# Fitting a nanobody to an acidic loop of canine interleukin-1 alpha

How does a protein grip a surface that is comfortable in water? This site on dog interleukin-1 alpha sets a run of acidic side chains beside a small nonpolar patch. A binder must cover the patch while compensating any carboxylate it takes out of solvent.

Target sequence: SVAYNFHNNEKYNYIRIIKSQFILNDNLNQSIVRQTGGNYLMTAALQNLDDAVKFDMGAYTSEDSKLPVTLRISKTRLFVSAQNEDEPVLLKEMPETPKTIRDETNLLFFWERHGSKHYFKSVAQPKLFIATQERKLVHMARGQPSITDFRLLETQP

Starting nanobody: QLQLVESGGGLVQAGGSMRLSCAASRNIDFFIMGWHRQAPGKQRELVAKIKGSDTDYADSVKGRFTISRDNTKNTVYLQMNSLKVEDTAVYYCAAESQLSGRTYWGQGTQVTVSS

The two are predicted to dock like this:
């Protein structure tokens, strides 16, 4: 749509990591795992959550009341990158956490919270969310039939 | 966001051949691609589908129609041979997301088989 082609001049400045080493479970109790040998994420029903991907959430400034964040795989340089509707998210390697993001906002998601449910809305394409389906690659979707609500599970030493 | 554009339809005599093309606006690697048709007064029916290299056909077209895909061109084809008058229909390209299950449809192209 025209909205997806509109260039946003907003500048997003890195603040800090606001959550570390957390797990995302979808509403089917699936956890996110890395696809073996690839740059994709999948869902799996895990008996041992130690096998789930752990994320770090980096917060950025915004001109409105929304909270843009990155999702990085903990202890790596791999960031979740939004893609088009019905395409898998990609893991994009960055030399470091970007201090400023202007045009390439695929690394940014608005973190939205509604009770215990967490949503990650693409800054680049605000009608799309990080989404799951049973035993499928994590992908971008508007909503149903894909699952867009997550529970955030903190892992503490 | 995924757009599908069919082409290649038209008028053909019975016994003839025709190839339909469906150009997708994006990568189709994660989609089950298919062709459906709808004759006047009838419900839309599956004609052929392709998932990876696996194909499936309606009984009425087996041996006469061939579905294929070229992922480098984001294009799906339907080769229709030995056409019959009963093949007359609007043919629609469909893409079903293997990730979400959502189906996207083209606008359709008319195929008319004259005796």
């Amino acid at each position: 749509s025209v909205a997806y082609n509109f260039h946003n001049n907003e500048k997003y400045n890195y603040i800090r990591i606001i959550k570390s080493q957390f797990i995302l479970n979808d509403n089917l109790n699936q956890s996110i795992v890395r696809q073996t040998g690839g740059n994709y994420l999948m869902t799996a029903a895990l008996q041992n959550l130690d096998d789930a991907v752990k994320f770090d959430m980096g917060a950025y400034t915004s001109e409105d009341s929304k909270l843009p964040v990155t999702l990085r795989i903990s202890k790596t340089r791999l960031f979740v990158s939004a893609q088009n509707e019905d395409e898998p998210v990609l893991l994009k390697e960055m030399p470091e956490t970007p201090k400023t993001i202007r045009d390439e906002t695929n690394l940014l998601f608005f973190w939205e919270r509604h009770g215990s449910k967490h949503y990650f809305k693409s800054v680049a394409q605000p009608k799309l969310f990080i989404a799951t389906q049973e035993r499928k690659l994590v992908h971008m979707a508007r909503g149903q039939p894909s699952i867009t609500d997550f529970r955030l599970l903190e892992t503490q030493p | 966001q995924l757009q599908l554009v069919e082409s290649g339809g038209g008028l053909v005599q019975a016994g003839g051949s025709m190839r339909l093309s469906c150009a997708a606006s994006r990568n189709i690697d994660f989609f089950i691609m298919g062709w459906h048709r709808q004759a006047p007064g009838k419900q839309r029916e599956l004609v052929a589908k392709i998932k990876g290299s696996d194909t499936d056909y309606a009984d009425s077209v087996k041996g006469r129609f061939t579905i294929s895909r070229d992922n480098t061109k984001n294009t799906v084809y339907l080769q229709m041979n030995s056409l019959k008058v009963e093949d007359t229909a609007v043919y629609y390209c469909a893409a079903e997301s293997q990730l979400s299950g959502r189906t996207y449809w083209g606008q359709g192209t008319q195929v008319t088989v004259s005796s």

Every structure and effect described here comes from computational prediction, with nothing measured. Each mutant is made from the current lead, initially the starting nanobody, and compared with it. Numbering runs sequentially along each chain and follows no antibody scheme.

## CDR1 and CDR3 along the acidic loop

Suppose F30L and Q98W are introduced into the binder. What happens to its binding?

Result: It is predicted to weaken sharply. In CDR1, F30 rests against target P88, while Q98 in CDR3 grazes target K136. One side chain shrinks and the other grows, but the mutant cannot be placed reliably, and neither can be blamed alone.

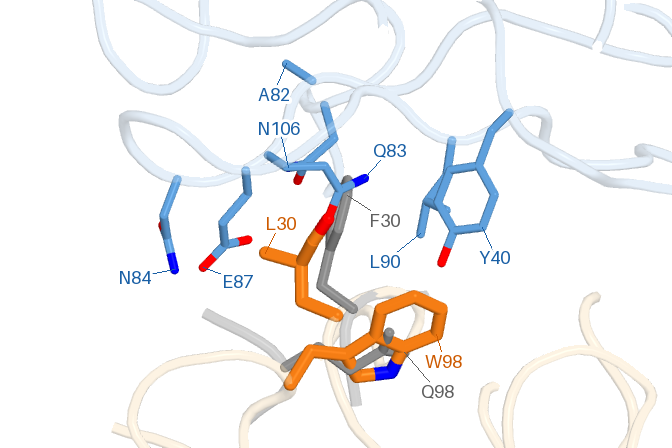
F30L and Q98W near target Y40, N84 and E87, with the old binder overlaid on the new pose; old side chains are gray, new ones orange and target residues blue. The close-ups each come from a single predicted structure, whose polar contacts are dashed; only those that persist from model to model count as bonds in the text.

Is L99V with Y104K expected to increase affinity?

Result: No; a large decrease is expected. Binder L99 nestles among target E87, P88, L137 and H139, and binder Y104 lies against target D86 and hydrogen-bonds to it. No dependable complex emerges. Valine may lack the reach, or lysine's charge may be a poor substitute for a ring and hydroxyl.

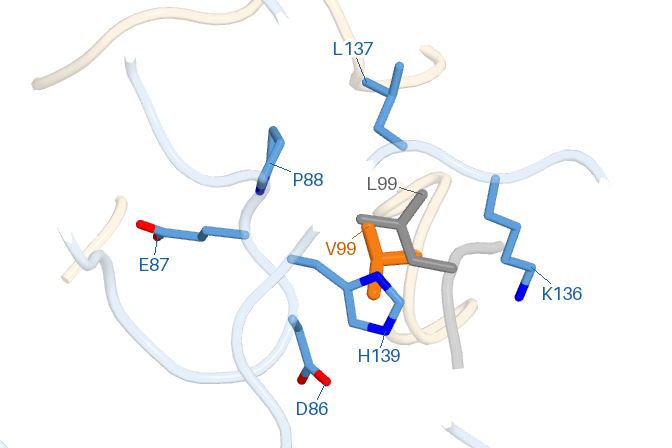
L99V among target E87, P88, L137 and H139.

What is the expected affinity change for Q98D?

Result: A large decrease, with no trustworthy binding geometry. Although glutamine brushes target K136, aspartate brings negative charge toward an already acidic site, which may outweigh any attraction to that lysine.

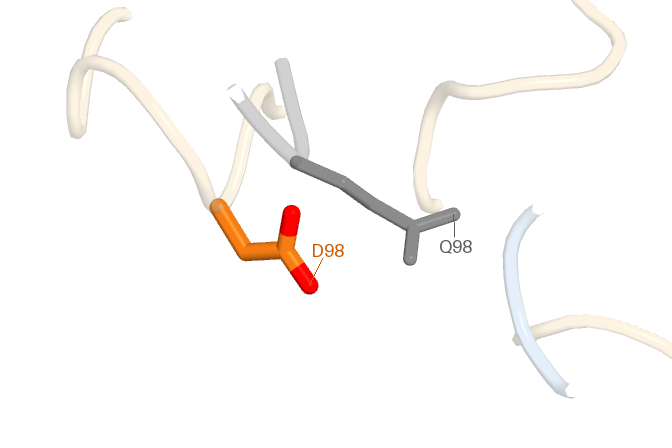
Q98D in overlay, with no target residue near enough to draw.

Does R26N with S100Y help, hurt or leave binding alone?

Result: It hurts badly in the prediction, leaving the binder's placement uncertain. In the current lead, R26 touches target N84, hydrogen-bonds to the target E85 backbone and forms a salt bridge with target E87. Binder S100 hydrogen-bonds to target D86. Asparagine gives up length and charge, tyrosine adds bulk, and either could be responsible.

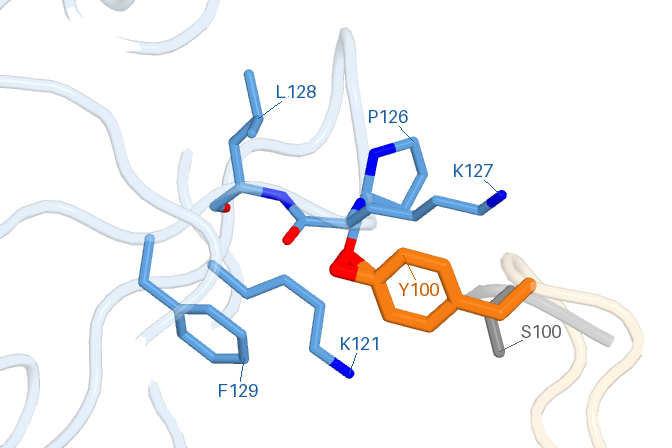
S100Y in overlay, near target K121, P126 and F129.

If we order Q98L, should we expect better or worse binding than the current lead?

Result: Far worse, by prediction, with no convincing docked arrangement. Leucine is uncharged, so repulsion cannot explain every loss here, and glutamine's faint contact with target K136 does not account for such sensitivity.

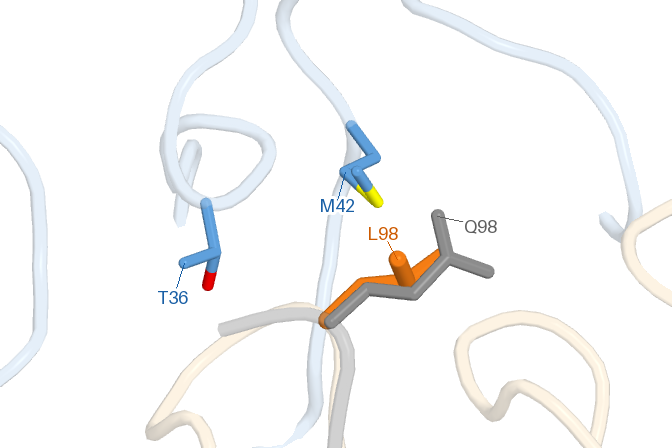
Q98L in overlay, near target T36 and M42.

Suppose F30W is introduced alone. What happens?

Result: Predicted binding falls steeply. Tryptophan offers a broader ring than the phenylalanine lying on target P88, yet this mutant finds no reliable pose. The contacts do not say why.

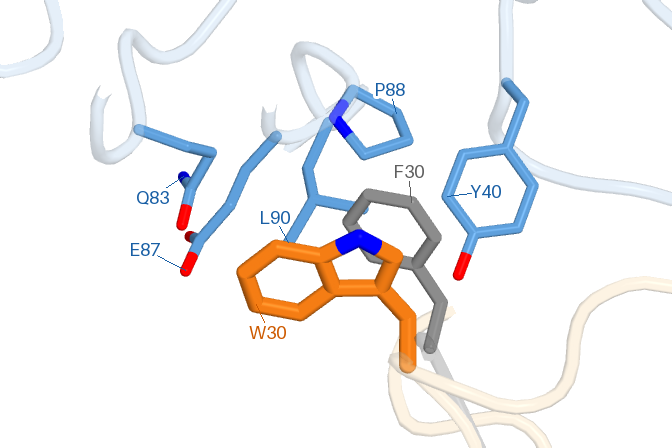
F30W in overlay, near target Y40, E87 and P88.

Is S97H expected to raise affinity?

Result: No; a large drop is expected, and the binding mode becomes unclear. Binder S97 sits against target D86 and hydrogen-bonds to it. An imidazole ring may not fit where that small hydroxyl does.

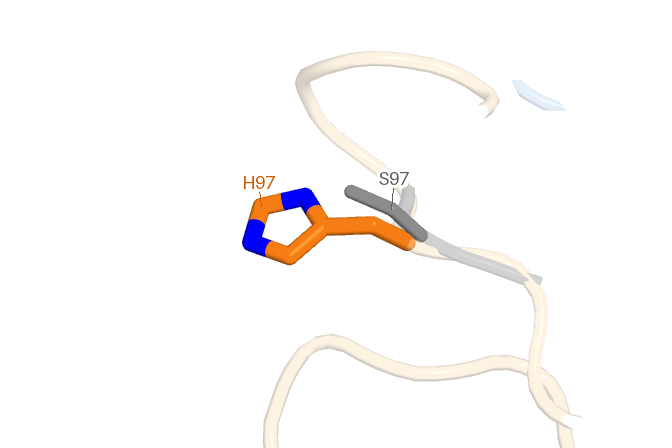
S97H in overlay, with no target residue near enough to draw.

What affinity change should we expect from Q98T?

Result: A predicted increase, making this mutant the current lead. The glancing contact with target K136 becomes a backbone hydrogen bond. Threonine branches close to the main chain and may shape CDR3 in a way that glutamine, aspartate, leucine and tryptophan do not.

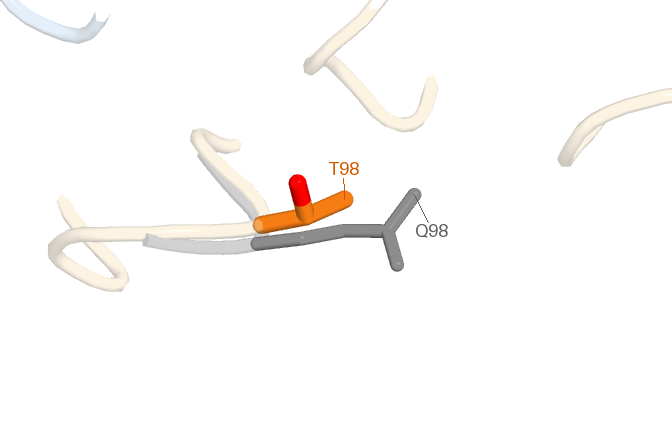
Q98T, with no target residue near enough to draw.

## The nonpolar patch and its rim

How does D29K with F30W rate: helpful, harmful or neutral?

Result: Helpful to predicted binding, and both join T98 in the current lead. Where F30 meets only target P88, W30 also reaches target Y40 and L137. Binder D29 has no steady partner, and K29 merely skims target Y40, though its positive charge may suit the acidic neighbourhood. Since F30W alone fares badly in the starting nanobody, its effect apparently depends on T98, K29 or both.

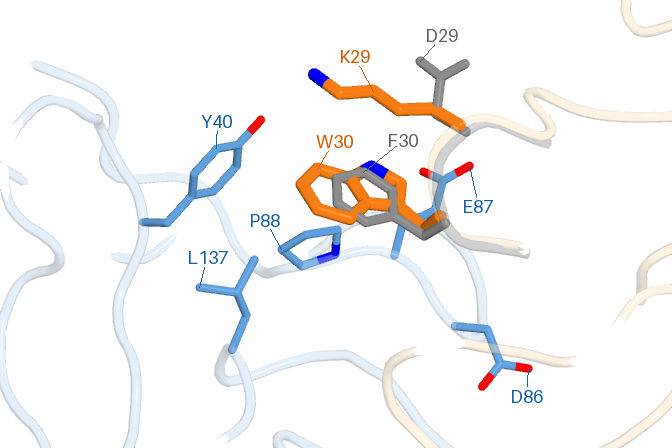
F30W and D29K near target Y40, P88 and L137.

Would an order for N27K bring a better or worse binder?

Result: Neither; predicted binding is about the same, and N27 stays. A light touch on target E87 gives way to one on target S1. Elsewhere, binder S100 gains a backbone hydrogen bond to target Q133 and binder R102 meets target P145, without net benefit.

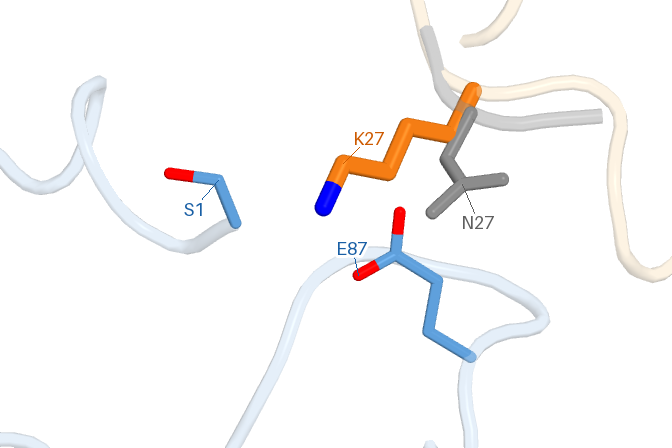
N27K with target S1 and E87.

## Around target D86

Suppose we introduce S100A. What becomes of binding?

Result: Little change is predicted, and S100 is kept. The hydrogen bond to target D86 is replaced by a backbone one to target Q133. Binder R26 gains a salt bridge to target D86, while binder R102 loses both its salt bridge to target E85 and its proximity to the like-charged target R142. These and other shifts may cancel.

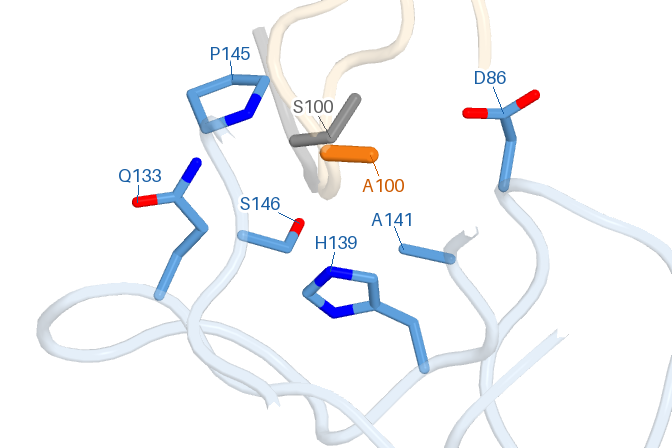
S100A near target D86, Q133 and H139.

Is F31Y expected to strengthen binding?

Result: Yes, a slight gain is expected, and Y31 enters the current lead. The ring still lies against target D86, and tyrosine adds a hydrogen bond to it, as suits a partly covered carboxylate. Binder W30 picks up target E87 and binder R102 reaches target P145, but binder R26 loses its salt bridge to target E87, perhaps limiting the gain.

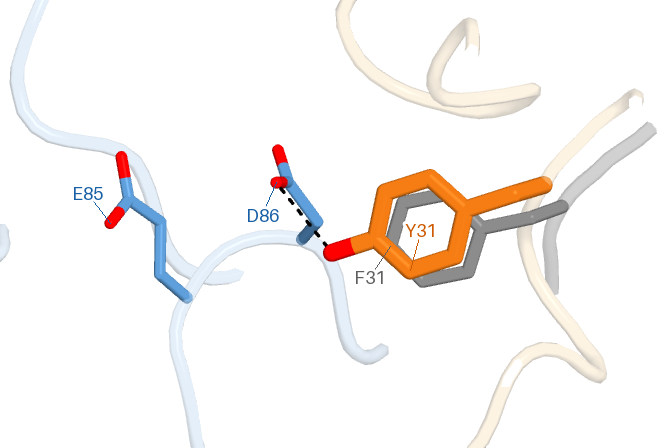
F31Y beside target E85 and D86.

## Packing across CDR1 and CDR3

What is the expected affinity change for W30F?

Result: A decrease. Phenylalanine keeps target E87 and P88 but loses target Y40 and L137, and binder R26 lets go of the target E85 backbone. This reversal isolates tryptophan's value in the current lead, probably its ability to span the patch.

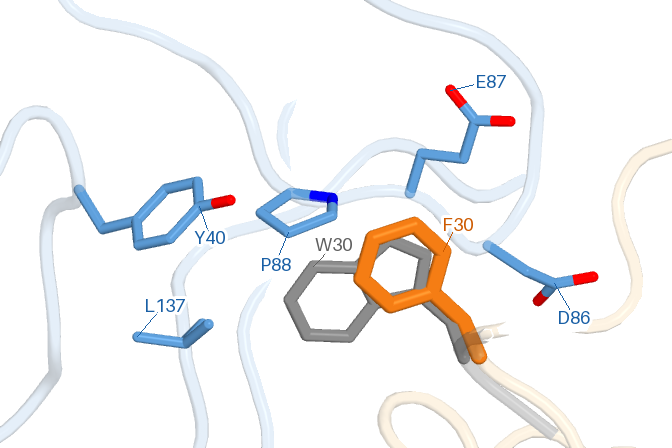
W30F with target Y40, E87, P88 and L137.

Does G101V with Y104H help, hurt or do neither?

Result: It hurts predicted binding severely, and no credible pose remains. Binder G101 only grazes target P145, whereas binder Y104 now hydrogen-bonds to target E85 and D86. Valine may strain a turn that needs glycine, or histidine may fall short of the acids.

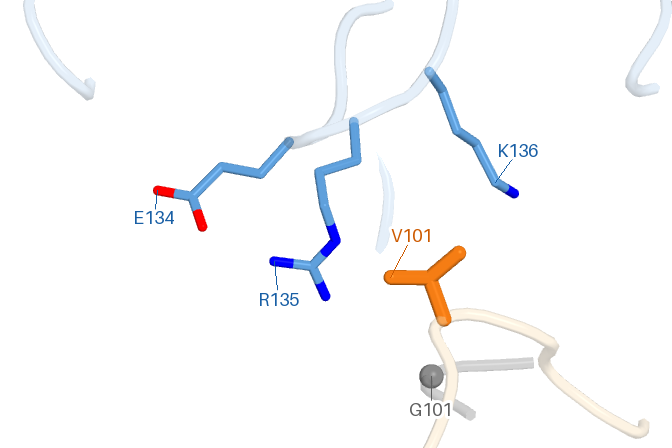
G101V in overlay, near target E134, R135 and K136.

If we order W30F with R102Y, is binding likely to be better or worse?

Result: Worse, as modelled. F30 again loses target Y40 and L137. Binder Y102 keeps contact with target P145 and removes the like-charge pairing with target R142, but forfeits the salt bridge to target E85. Binder R26 and L99 also lose contacts. Because W30F is harmful alone, the share due to R102Y is unclear.

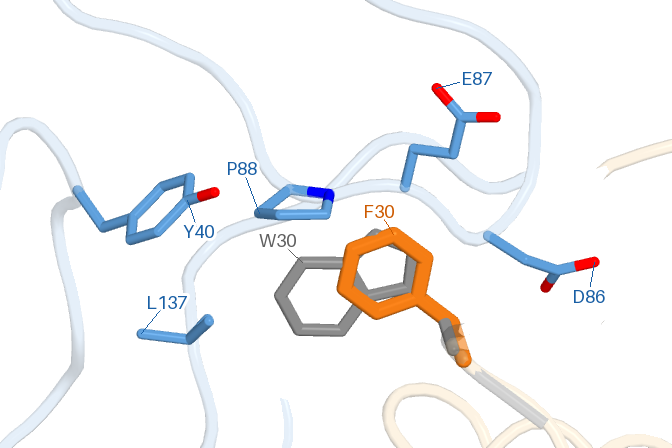
W30F near target Y40, P88 and L137.

Suppose S97Y is introduced. How does binding respond?

Result: It is expected to weaken greatly, with no well-defined complex. Tyrosine retains a hydroxyl but carries it much farther out than the serine that bonds to target D86. Together with S97H, this suggests there is little room.

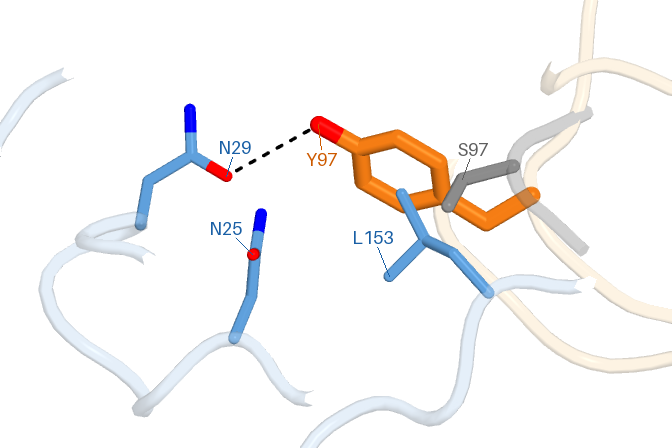
S97Y in overlay, near target N25, N29 and L153.

Is S100Y alone expected to increase affinity?

Result: No; a steep decrease is expected, and the docking becomes unreliable. Alanine gives up serine's hydrogen bond to target D86 at no evident cost, so tyrosine's bulk is the likelier cause.

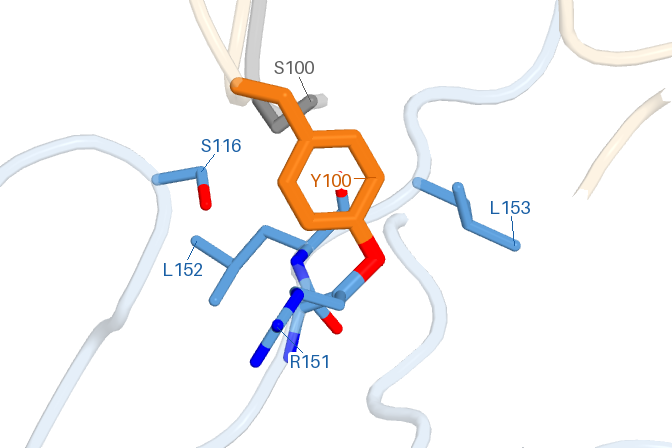
S100Y in overlay, near target S116, R151 and L153.

What change in affinity is expected for L99Y?

Result: A large predicted decrease. Tyrosine keeps target H139 but trades target E87, P88 and L137 for target D86, K136 and a backbone hydrogen bond to Q133. Binder Y31 shifts from target D86 to E87. The new contacts apparently cannot repay the loss of leucine's nonpolar fit.

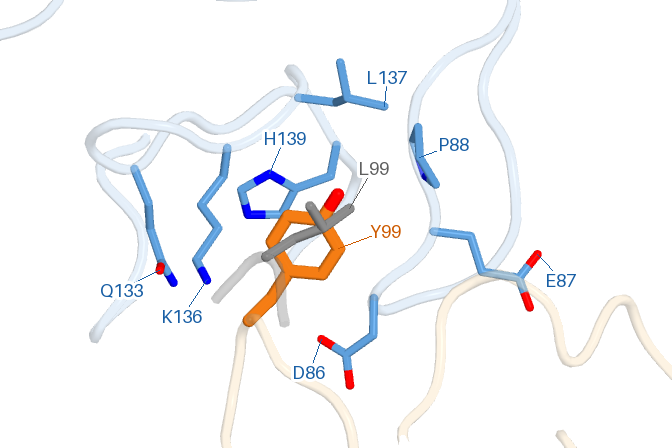
L99Y among target D86, P88, K136, L137 and H139.

## The whole interface

The best design carries D29K, F30W, F31Y and Q98T. It ranks far above the start, and its predicted interface is moderately confident.

Final sequence: QLQLVESGGGLVQAGGSMRLSCAASRNIKWYIMGWHRQAPGKQRELVAKIKGSDTDYADSVKGRFTISRDNTKNTVYLQMNSLKVEDTAVYYCAAESTLSGRTYWGQGTQVTVSS

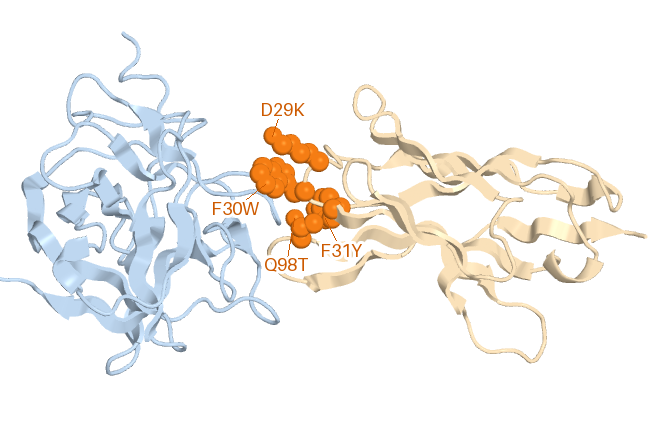
The final complex, with the target pale blue, the binder pale orange and side chains that differ from the start as orange spheres.

The predictions favor surrounding target D86 with hydroxyls from binder Y31, S97, S100 and Y104, although alanine serves about as well at 100. For the patch at target P88 and L137, they favor binder L99 and W30, with tryptophan's benefit seen only alongside K29 and T98. Binder T98 supplies a backbone hydrogen bond to target K136, while binder R26 and R102 reach the acidic loop around target E85.

They disfavor rings at binder positions 97 and 100, tyrosine at 99, and aspartate or leucine at 98. Replacing binder R26 or Y104 also looks risky, though that evidence comes only from paired mutations. Overall, this target appears to want hydrogen-bond donors at its acids, well-fitted hydrophobic side chains on the neighbouring patch, and small residues where CDR3 presses close.